Single-residue swaps in a minibinder against a Diversispora HMG box domain-containing protein

The target was an HMG box domain-containing protein from Diversispora.

Target sequence: MSNFETLLANMNMNNIRLSPEIDEVLNFFNSKRPMRDHNRCHAFMIFRYSVAKECKRIGESNAILIGRATNHLWNTSTSQEKAEYSNLSQRIKSHYN

Starting binder sequence: NEQLRDITIHLQELAQELAAGVDDPGRLEFGAEDGQDVVDVTSGMLASPAWRASVSEASRELARRQRDEAEAIRDEFRRRAAQ

The predicted pose of the binder on its target:
Amino acid sequence: MSNFETLLANMNMNNIRLSPEIDEVLNFFNSKRPMRDHNRCHAFMIFRYSVAKECKRIGESNAILIGRATNHLWNTSTSQEKAEYSNLSQRIKSHYN
Amino acid sequence: NEQLRDITIHLQELAQELAAGVDDPGRLEFGAEDGQDVVDVTSGMLASPAWRASVSEASRELARRQRDEAEAIRDEFRRRAAQ
Repeated sequence: MSNFETLLANMNMNNIRLSPEIDEVLNFFNSKRPMRDHNRCHAFMIFRYSVAKECKRIGESNAILIGRATNHLWNTSTSQEKAEYSNLSQRIKSHYN
Repeated sequence: NEQLRDITIHLQELAQELAAGVDDPGRLEFGAEDGQDVVDVTSGMLASPAWRASVSEASRELARRQRDEAEAIRDEFRRRAAQ
């Protein structure tokens, strides 16, 4: 199996399909850059956070593989799964407005 | 070389996304970051004497082409994100 196929096989998809708690996301974005506009907290950005967190948990730090995994998993997510991230994005944007 | 193959596939997928007309603002912003990650990795490989000595001239040429393509892809994602 390729390194990419191995990465996907080792991931616990429940950690991706279940969007993170809003406080966790707020803490993450607040710790990054104080000037980051919260209106740009898009669904994909939260999704990438979830994938990167899971990759880190299983010990994968290769940015190329993480990027491929993020894009692959986003593109194969159901409309309902994407909607959970979109709803979370809207809640975060409302929190700061 | 599995690393160079992973990069090739990643670049192909990014290019296919751009050709398909991706317009999601979050994806566009992080597509530029994806491109930049490839630029950083390929530049690091090309700057490493140990890596250069360990691979063929064909592999070094591939890495240079990958870096140049990644720069173009990064710039195109940035351009669309600014619209």

All structures and binding effects were computed rather than measured, and they may be mistaken.

The first mutant, R27W, replaced an arginine in the binder's second helix that lay against target Phe44 and hydrogen-bonded to target Asn71. Engineered into the starting design, the swap was predicted to loosen binding greatly, and it was dropped. The mutant could not be placed reliably on the target. A rigid indole may have been unable to fit where the flexible arginine supplied both a nonpolar stem and a polar tip.

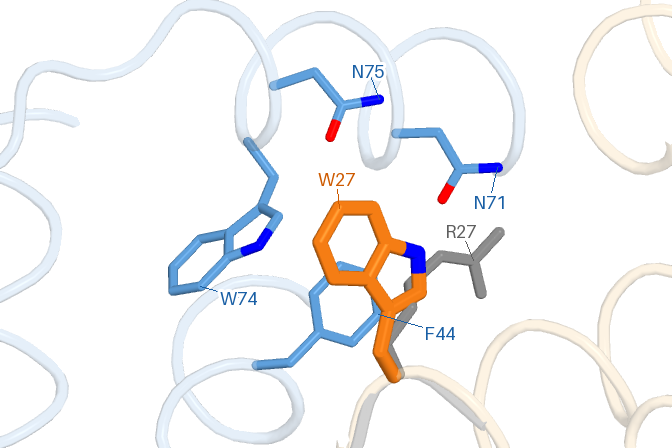
R27W overlaid on the earlier pose near target Phe44, Asn71, Trp74 and Asn75, with the old side chain gray, the new one orange and target residues blue. Dashes in these pictures mark polar contacts in a single prediction; the discussion ignores those that don't recur across predictions.

E17I changed a glutamate in the binder's first helix that had no lasting contact with the target. Grafting it onto the starting design improved the predicted grip, and this mutant became the current lead. Ile17 only grazed target Asn71. Elsewhere, binder Arg27 traded its hydrogen bond to target Asn71 for contact with target Trp74, and binder Glu2 gained a hydrogen bond to target Asn3, so the benefit may have been indirect.

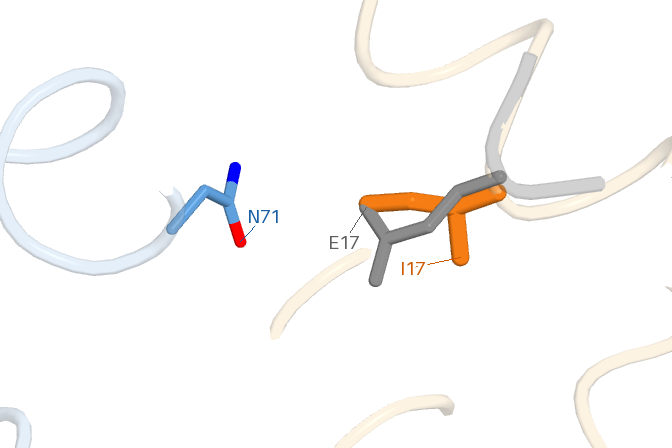
E17I beside target Asn71.

A70G altered an alanine in the binder's fourth helix, away from the interface. When introduced into the current lead, it severely impaired predicted binding and was discarded. No dependable bound arrangement emerged. Target contacts did not explain the loss, but glycine tends to destabilize helices and may have weakened the binder's own fold.

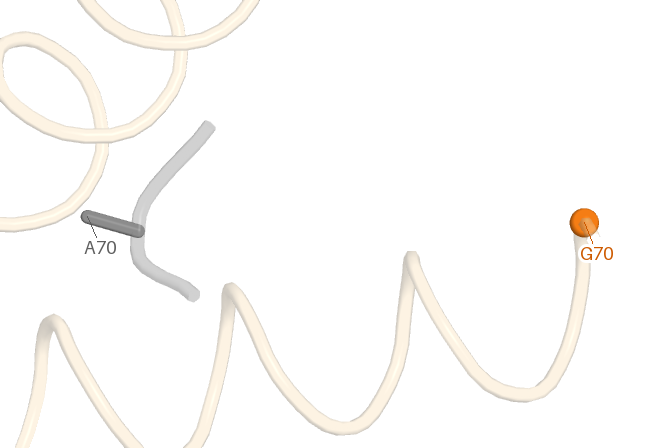
A70G overlaid on the earlier pose, with no target residue near enough to be drawn.

E13N replaced a first-helix glutamate that was then in only marginal contact with target Arg68. Engineered into the current lead, the swap roughly preserved predicted binding and was not carried forward. Asn13 made no persistent target contact, which suggested that the glutamate had contributed little in this design.

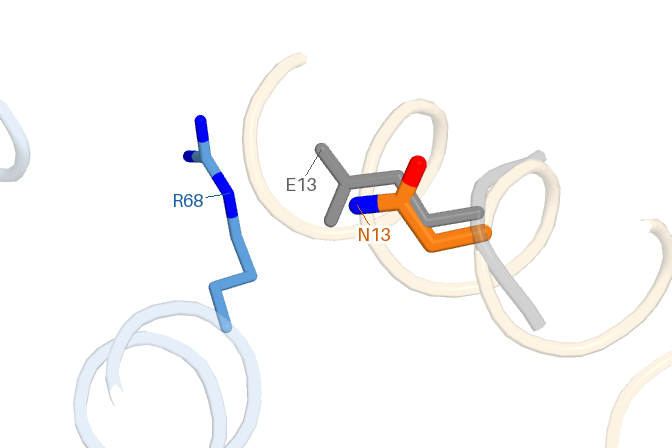
E13N beside target Arg68.

F30T exchanged a second-helix phenylalanine that rested against target Phe44, Arg48, Gly67 and Thr70. Grafting it onto the current lead sharply loosened the modelled grip, so Phe30 stayed. The mutant had no well-defined position on the target. A plausible cause was that threonine brought a hydroxyl group into a site that preferred a nonpolar side chain.

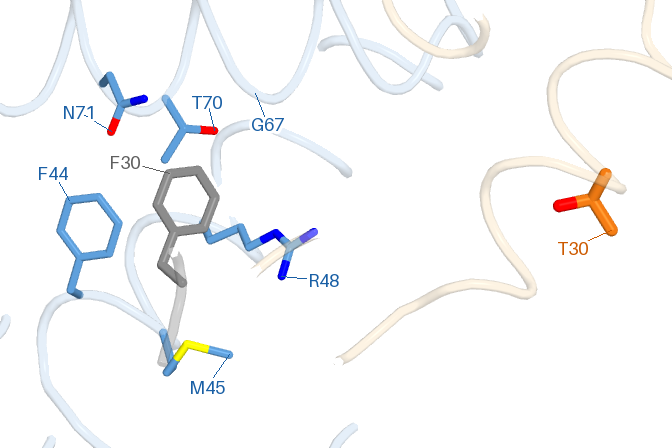
F30T overlaid on the earlier pose among target Phe44, Met45, Arg48, Gly67, Thr70 and Asn71.

H10N replaced a first-helix histidine lying across target Ile64, Gly67 and Arg68. When introduced into the current lead, it had little effect on predicted binding and was not kept. Asn10 still met target Ile64 and Arg68, though not Gly67, while binder Arg27 left target Trp74 and regained its hydrogen bond to target Asn71. The smaller side chain apparently covered enough of this surface.

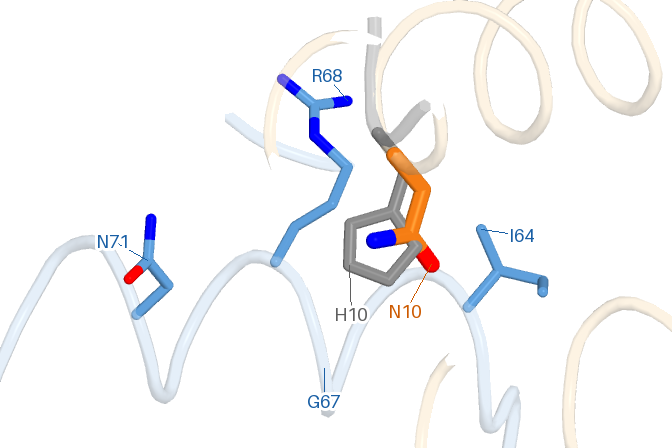
H10N near target Ile64, Gly67, Arg68 and Asn71.

D34Q changed a second-helix aspartate. In the starting design it had formed a salt bridge with target Arg48 and a hydrogen bond with target Asn71, but in the current lead it only skimmed target Gly67 and Asn71. Engineered into that lead, the swap tightened predicted binding, making E17I + D34Q the current lead. Gln34 hydrogen-bonded to target Asn71, although binder Asp37 lost its salt bridge with target Arg48. A longer, uncharged side chain probably suited this spot better, and glutamine also favors helices more than aspartate does.

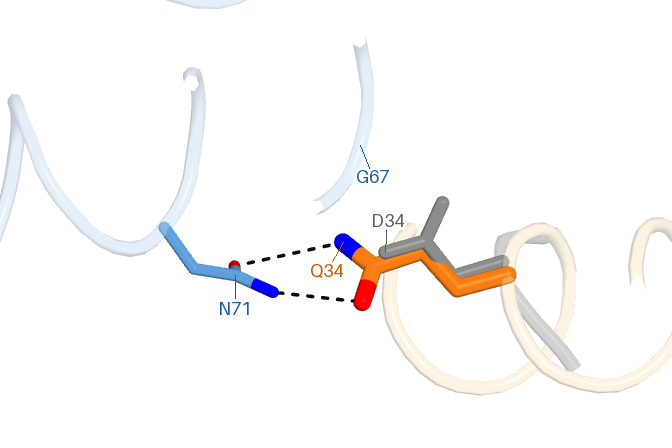
D34Q beside target Gly67 and Asn71.

Q34L replaced that glutamine, the hydrogen-bond partner of target Asn71, with leucine. Grafting it onto the current lead left the predicted grip about the same, and Gln34 was retained. Leu34 brushed target Arg48 and Gly67. Binder Asp37 recovered its salt bridge with target Arg48, while binder Arg27 and Phe30 lost contact with target Trp74 and Gly67, respectively. The glutamine's hydrogen bond therefore seemed dispensable, or else its loss was offset.

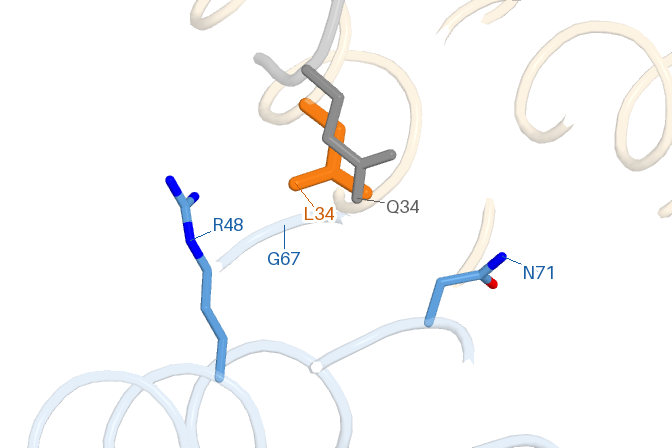
Q34L near target Arg48, Gly67 and Asn71.

E29M altered a second-helix glutamate that formed a salt bridge with target Arg40 and leaned on target Met45. When introduced into the current lead, it made no clear difference to computed binding and was set aside. Met29 lay against both target residues, and binder Arg27 switched a hydrogen bond from target Asn75 to Asn71. Nonpolar contact may have made up for the missing charge pair.

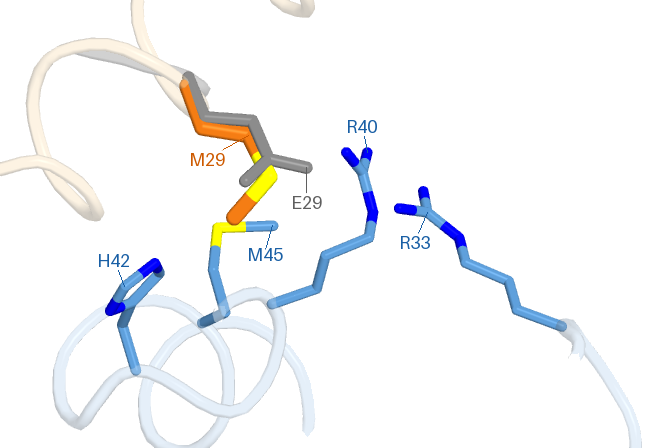
E29M among target Arg33, Arg40, His42 and Met45.

D24L changed an aspartate in the loop before the binder's second helix, where it lightly touched target Phe44. Engineered into the current lead, the swap preserved predicted binding without improving it, so Asp24 stayed. Leu24 settled against target Phe44 and Trp74. Leucine is a natural partner for aromatic rings, and the contacts did not explain why it brought no gain.

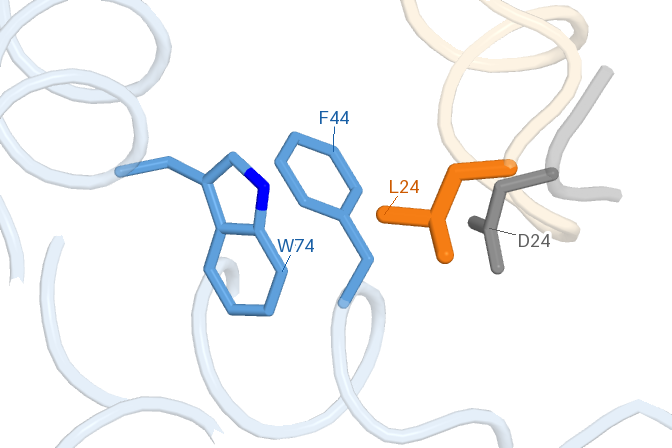
D24L beside target Phe44 and Trp74.

P25L replaced the proline at the start of the second helix, which sat against target His42. Grafting it onto the current lead left the modelled grip essentially unchanged, and it was not adopted. Leu25 kept that contact, and binder Arg27 gained a hydrogen bond to target Asn71. The proline ring did not appear to be specifically required.

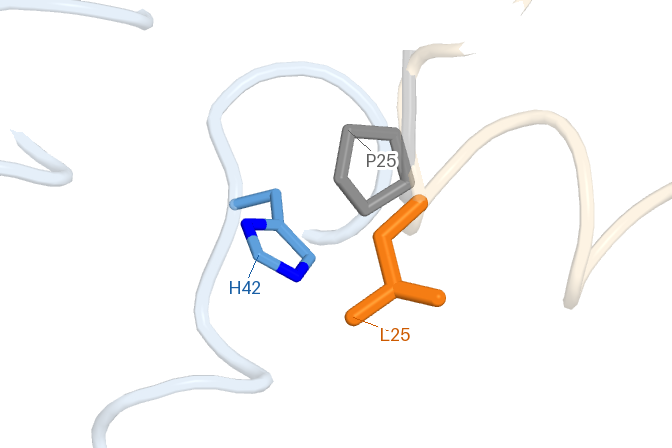
P25L beside target His42.

H10F put phenylalanine in place of the first-helix histidine that covered target Ile64, Gly67 and Arg68. When introduced into the current lead, it had no appreciable effect on predicted binding, and His10 remained. Phe10 covered the same residues. Binder Arg27 exchanged target Trp74 and Asn75 for Asn71, binder Glu29 gained contact and a hydrogen bond with target His42, and binder Phe30 lost target Gly67. Either ring seemed to fit, with the surrounding shifts perhaps cancelling out.

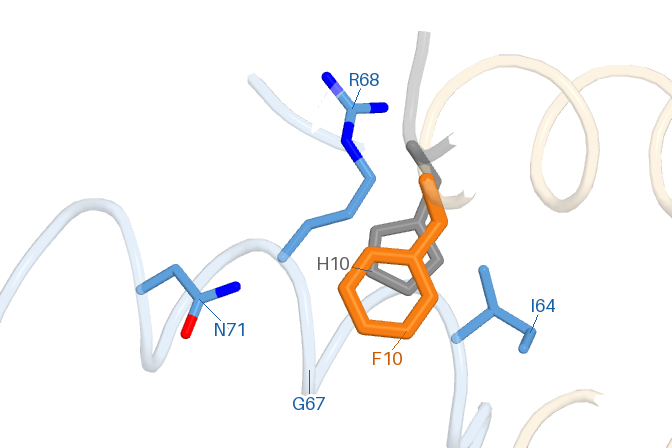
H10F near target Ile64, Gly67, Arg68 and Asn71.

D6N neutralized a first-helix aspartate that formed a salt bridge with target Arg68. Engineered into the current lead, the swap was predicted to preserve binding and was not taken further. Asn6 hydrogen-bonded to target Asn3 and Arg68 and rested on target Leu65, while binder Gln3 gained a hydrogen bond to target Asn62. Binder Glu13 lost the salt bridge it had by then formed with target Arg68, and binder Arg27 lost its bond to target Asn75. The new contacts may have balanced these losses.

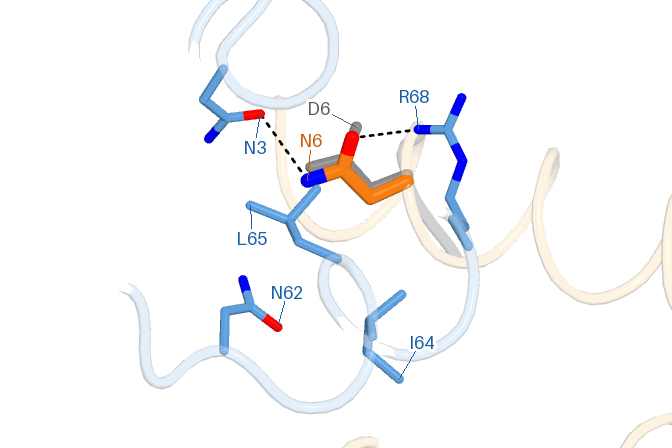
D6N among target Asn3, Asn62, Ile64, Leu65 and Arg68.

E2K reversed the charge of a first-helix glutamate that lay against target Asn3 and hydrogen-bonded to its backbone and side chain. Grafting it onto the current lead scarcely changed the predicted grip, and Glu2 was kept. Lys2 made only glancing contact with target Asn3, which gained a hydrogen bond to binder Asp6. The bonds near the target's N-terminus were probably either minor or easily replaced.

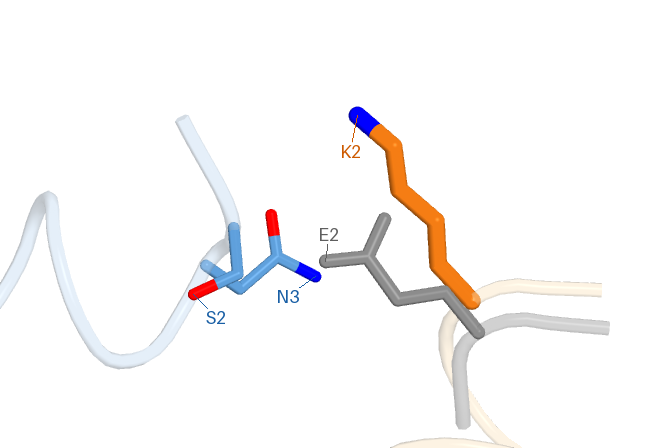
E2K beside target Ser2 and Asn3.

D6T substituted threonine for the first-helix aspartate paired with target Arg68. When introduced into the current lead, it had little effect on computed binding and was not retained. Thr6 only grazed target Ile64, Leu65 and Arg68. Since no firm new contact appeared in compensation, the salt bridge from binder position 6 seemed inessential.

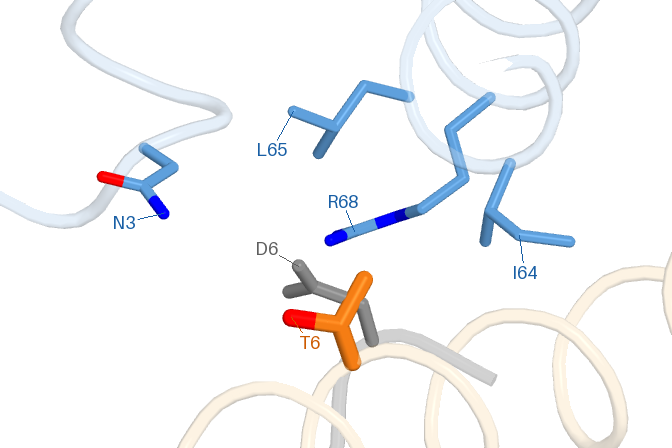
D6T near target Asn3, Ile64, Leu65 and Arg68.

Q34I placed isoleucine at the second-helix position where glutamine hydrogen-bonded to target Asn71. Engineered into the current lead, the swap greatly loosened predicted binding and was dropped. Ile34 pressed against target Gly67, binder Asp37 regained its salt bridge with target Arg48, and binder Arg27 lost target Trp74. The tolerated leucine had also produced these last two shifts and also lacked the hydrogen bond. The likelier cause was thus shape, as isoleucine branches next to the backbone and may have crowded the target helix at Gly67.

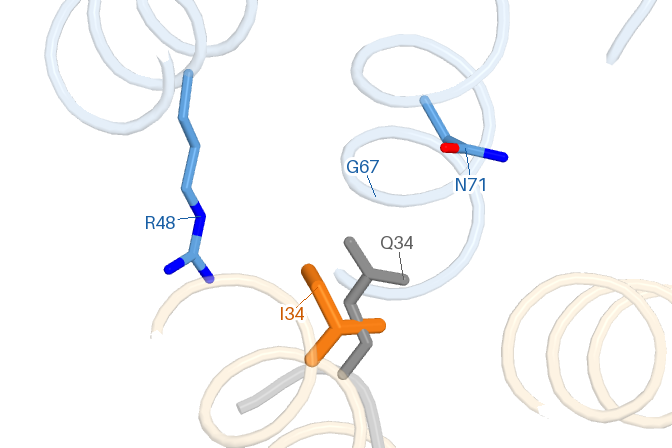
Q34I near target Arg48, Gly67 and Asn71.

F30V put valine in place of the second-helix phenylalanine that contacted target Phe44, Arg48, Gly67 and Thr70. Grafting it onto the current lead improved the predicted grip, and E17I + F30V + D34Q became the current lead. Val30 nestled against target Phe44, Met45 and Arg48. Binder Gln34 gained a hydrogen bond to the backbone of target Gly67, while binder Arg27 lost its bond to target Asn75. Removing the ring may have made room for Gln34 while keeping the site nonpolar. The poor result with similarly sized threonine fitted this reading, although that mutant still carried Asp34.

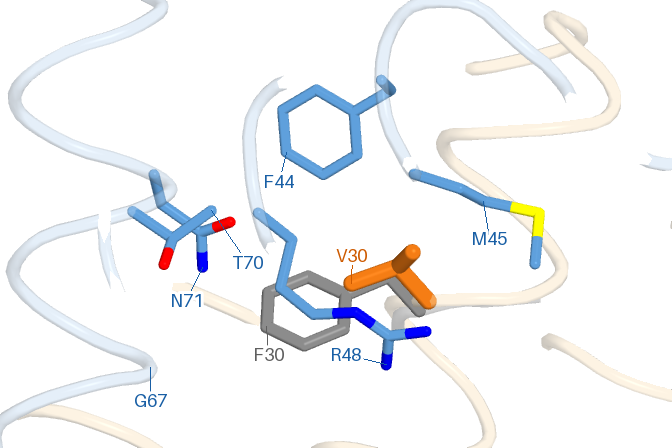
F30V among target Phe44, Met45, Arg48, Gly67, Thr70 and Asn71.

E2Q removed the charge from the first-helix glutamate that touched and hydrogen-bonded to target Asn3. When introduced into the current lead, it had no clear effect on predicted binding and was set aside. Gln2 merely brushed target Ser2 and Asn3. As with lysine, the lost hydrogen bonds seemed to matter little, perhaps because water could replace them at this edge of the interface.

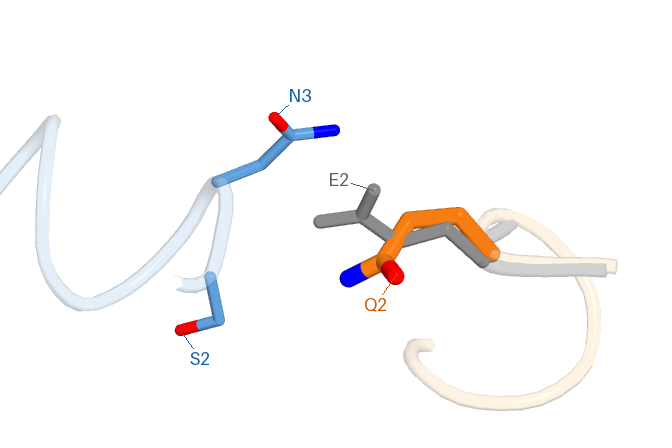
E2Q beside target Ser2 and Asn3.

P25D exchanged the second-helix proline resting on target His42 for aspartate. Engineered into the current lead, the swap roughly preserved modelled binding, and Pro25 stayed. Asp25 made only faint contact with target His42, and binder Gln34 no longer lay closely against target Gly67. Together with P25L, this suggested that close contact with the target histidine added little.

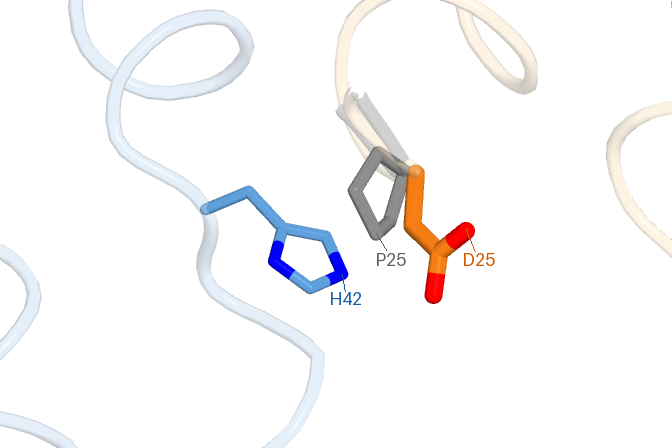
P25D beside target His42.

The best design overall was E17I + F30V + D34Q. It was predicted to bind far better than the starting design, and its interface was modelled with confidence.

Final binder sequence: NEQLRDITIHLQELAQILAAGVDDPGRLEVGAEQGQDVVDVTSGMLASPAWRASVSEASRELARRQRDEAEAIRDEFRRRAAQ

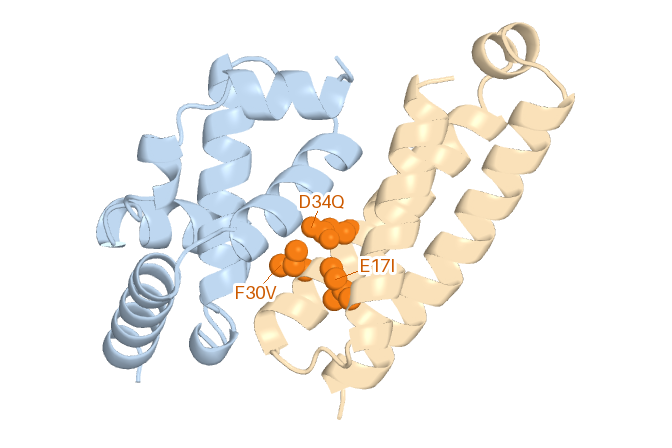
The final complex, with the target pale blue, the binder pale orange and the side chains that differ from the start shown as orange spheres.

Overall, the predictions favored a binder that met this target with its first two helices, with the most sensitive interface positions on the second. They favored arginine at binder position 27, against target Phe44 and Trp74, and a small nonpolar valine at position 30, against target Phe44, Met45 and Arg48. At binder position 34 they favored an uncharged side chain with no branch next to the backbone, either glutamine, which hydrogen-bonded to target Gly67 and Asn71, or leucine. Isoleucine was preferred to glutamate at binder position 17, at the margin of the interface.

Around these positions, binder Ile7, His10, Val38 and Val41 covered target Ile64, and binder Ile9 lay along target Arg68. Acidic binder residues faced the target's arginines, with Asp6 and Glu13 at Arg68, Glu29 at Arg40 and Glu33 at Arg48. Binder positions 2, 6, 10, 13, 24, 25 and 29 tolerated the single swaps tried, whereas positions 7, 9, 33, 37, 38 and 41 were never varied. The predictions argued against bulky tryptophan at binder position 27, polar threonine at 30, aspartate and especially isoleucine at 34, and glycine at 70 in the fourth helix.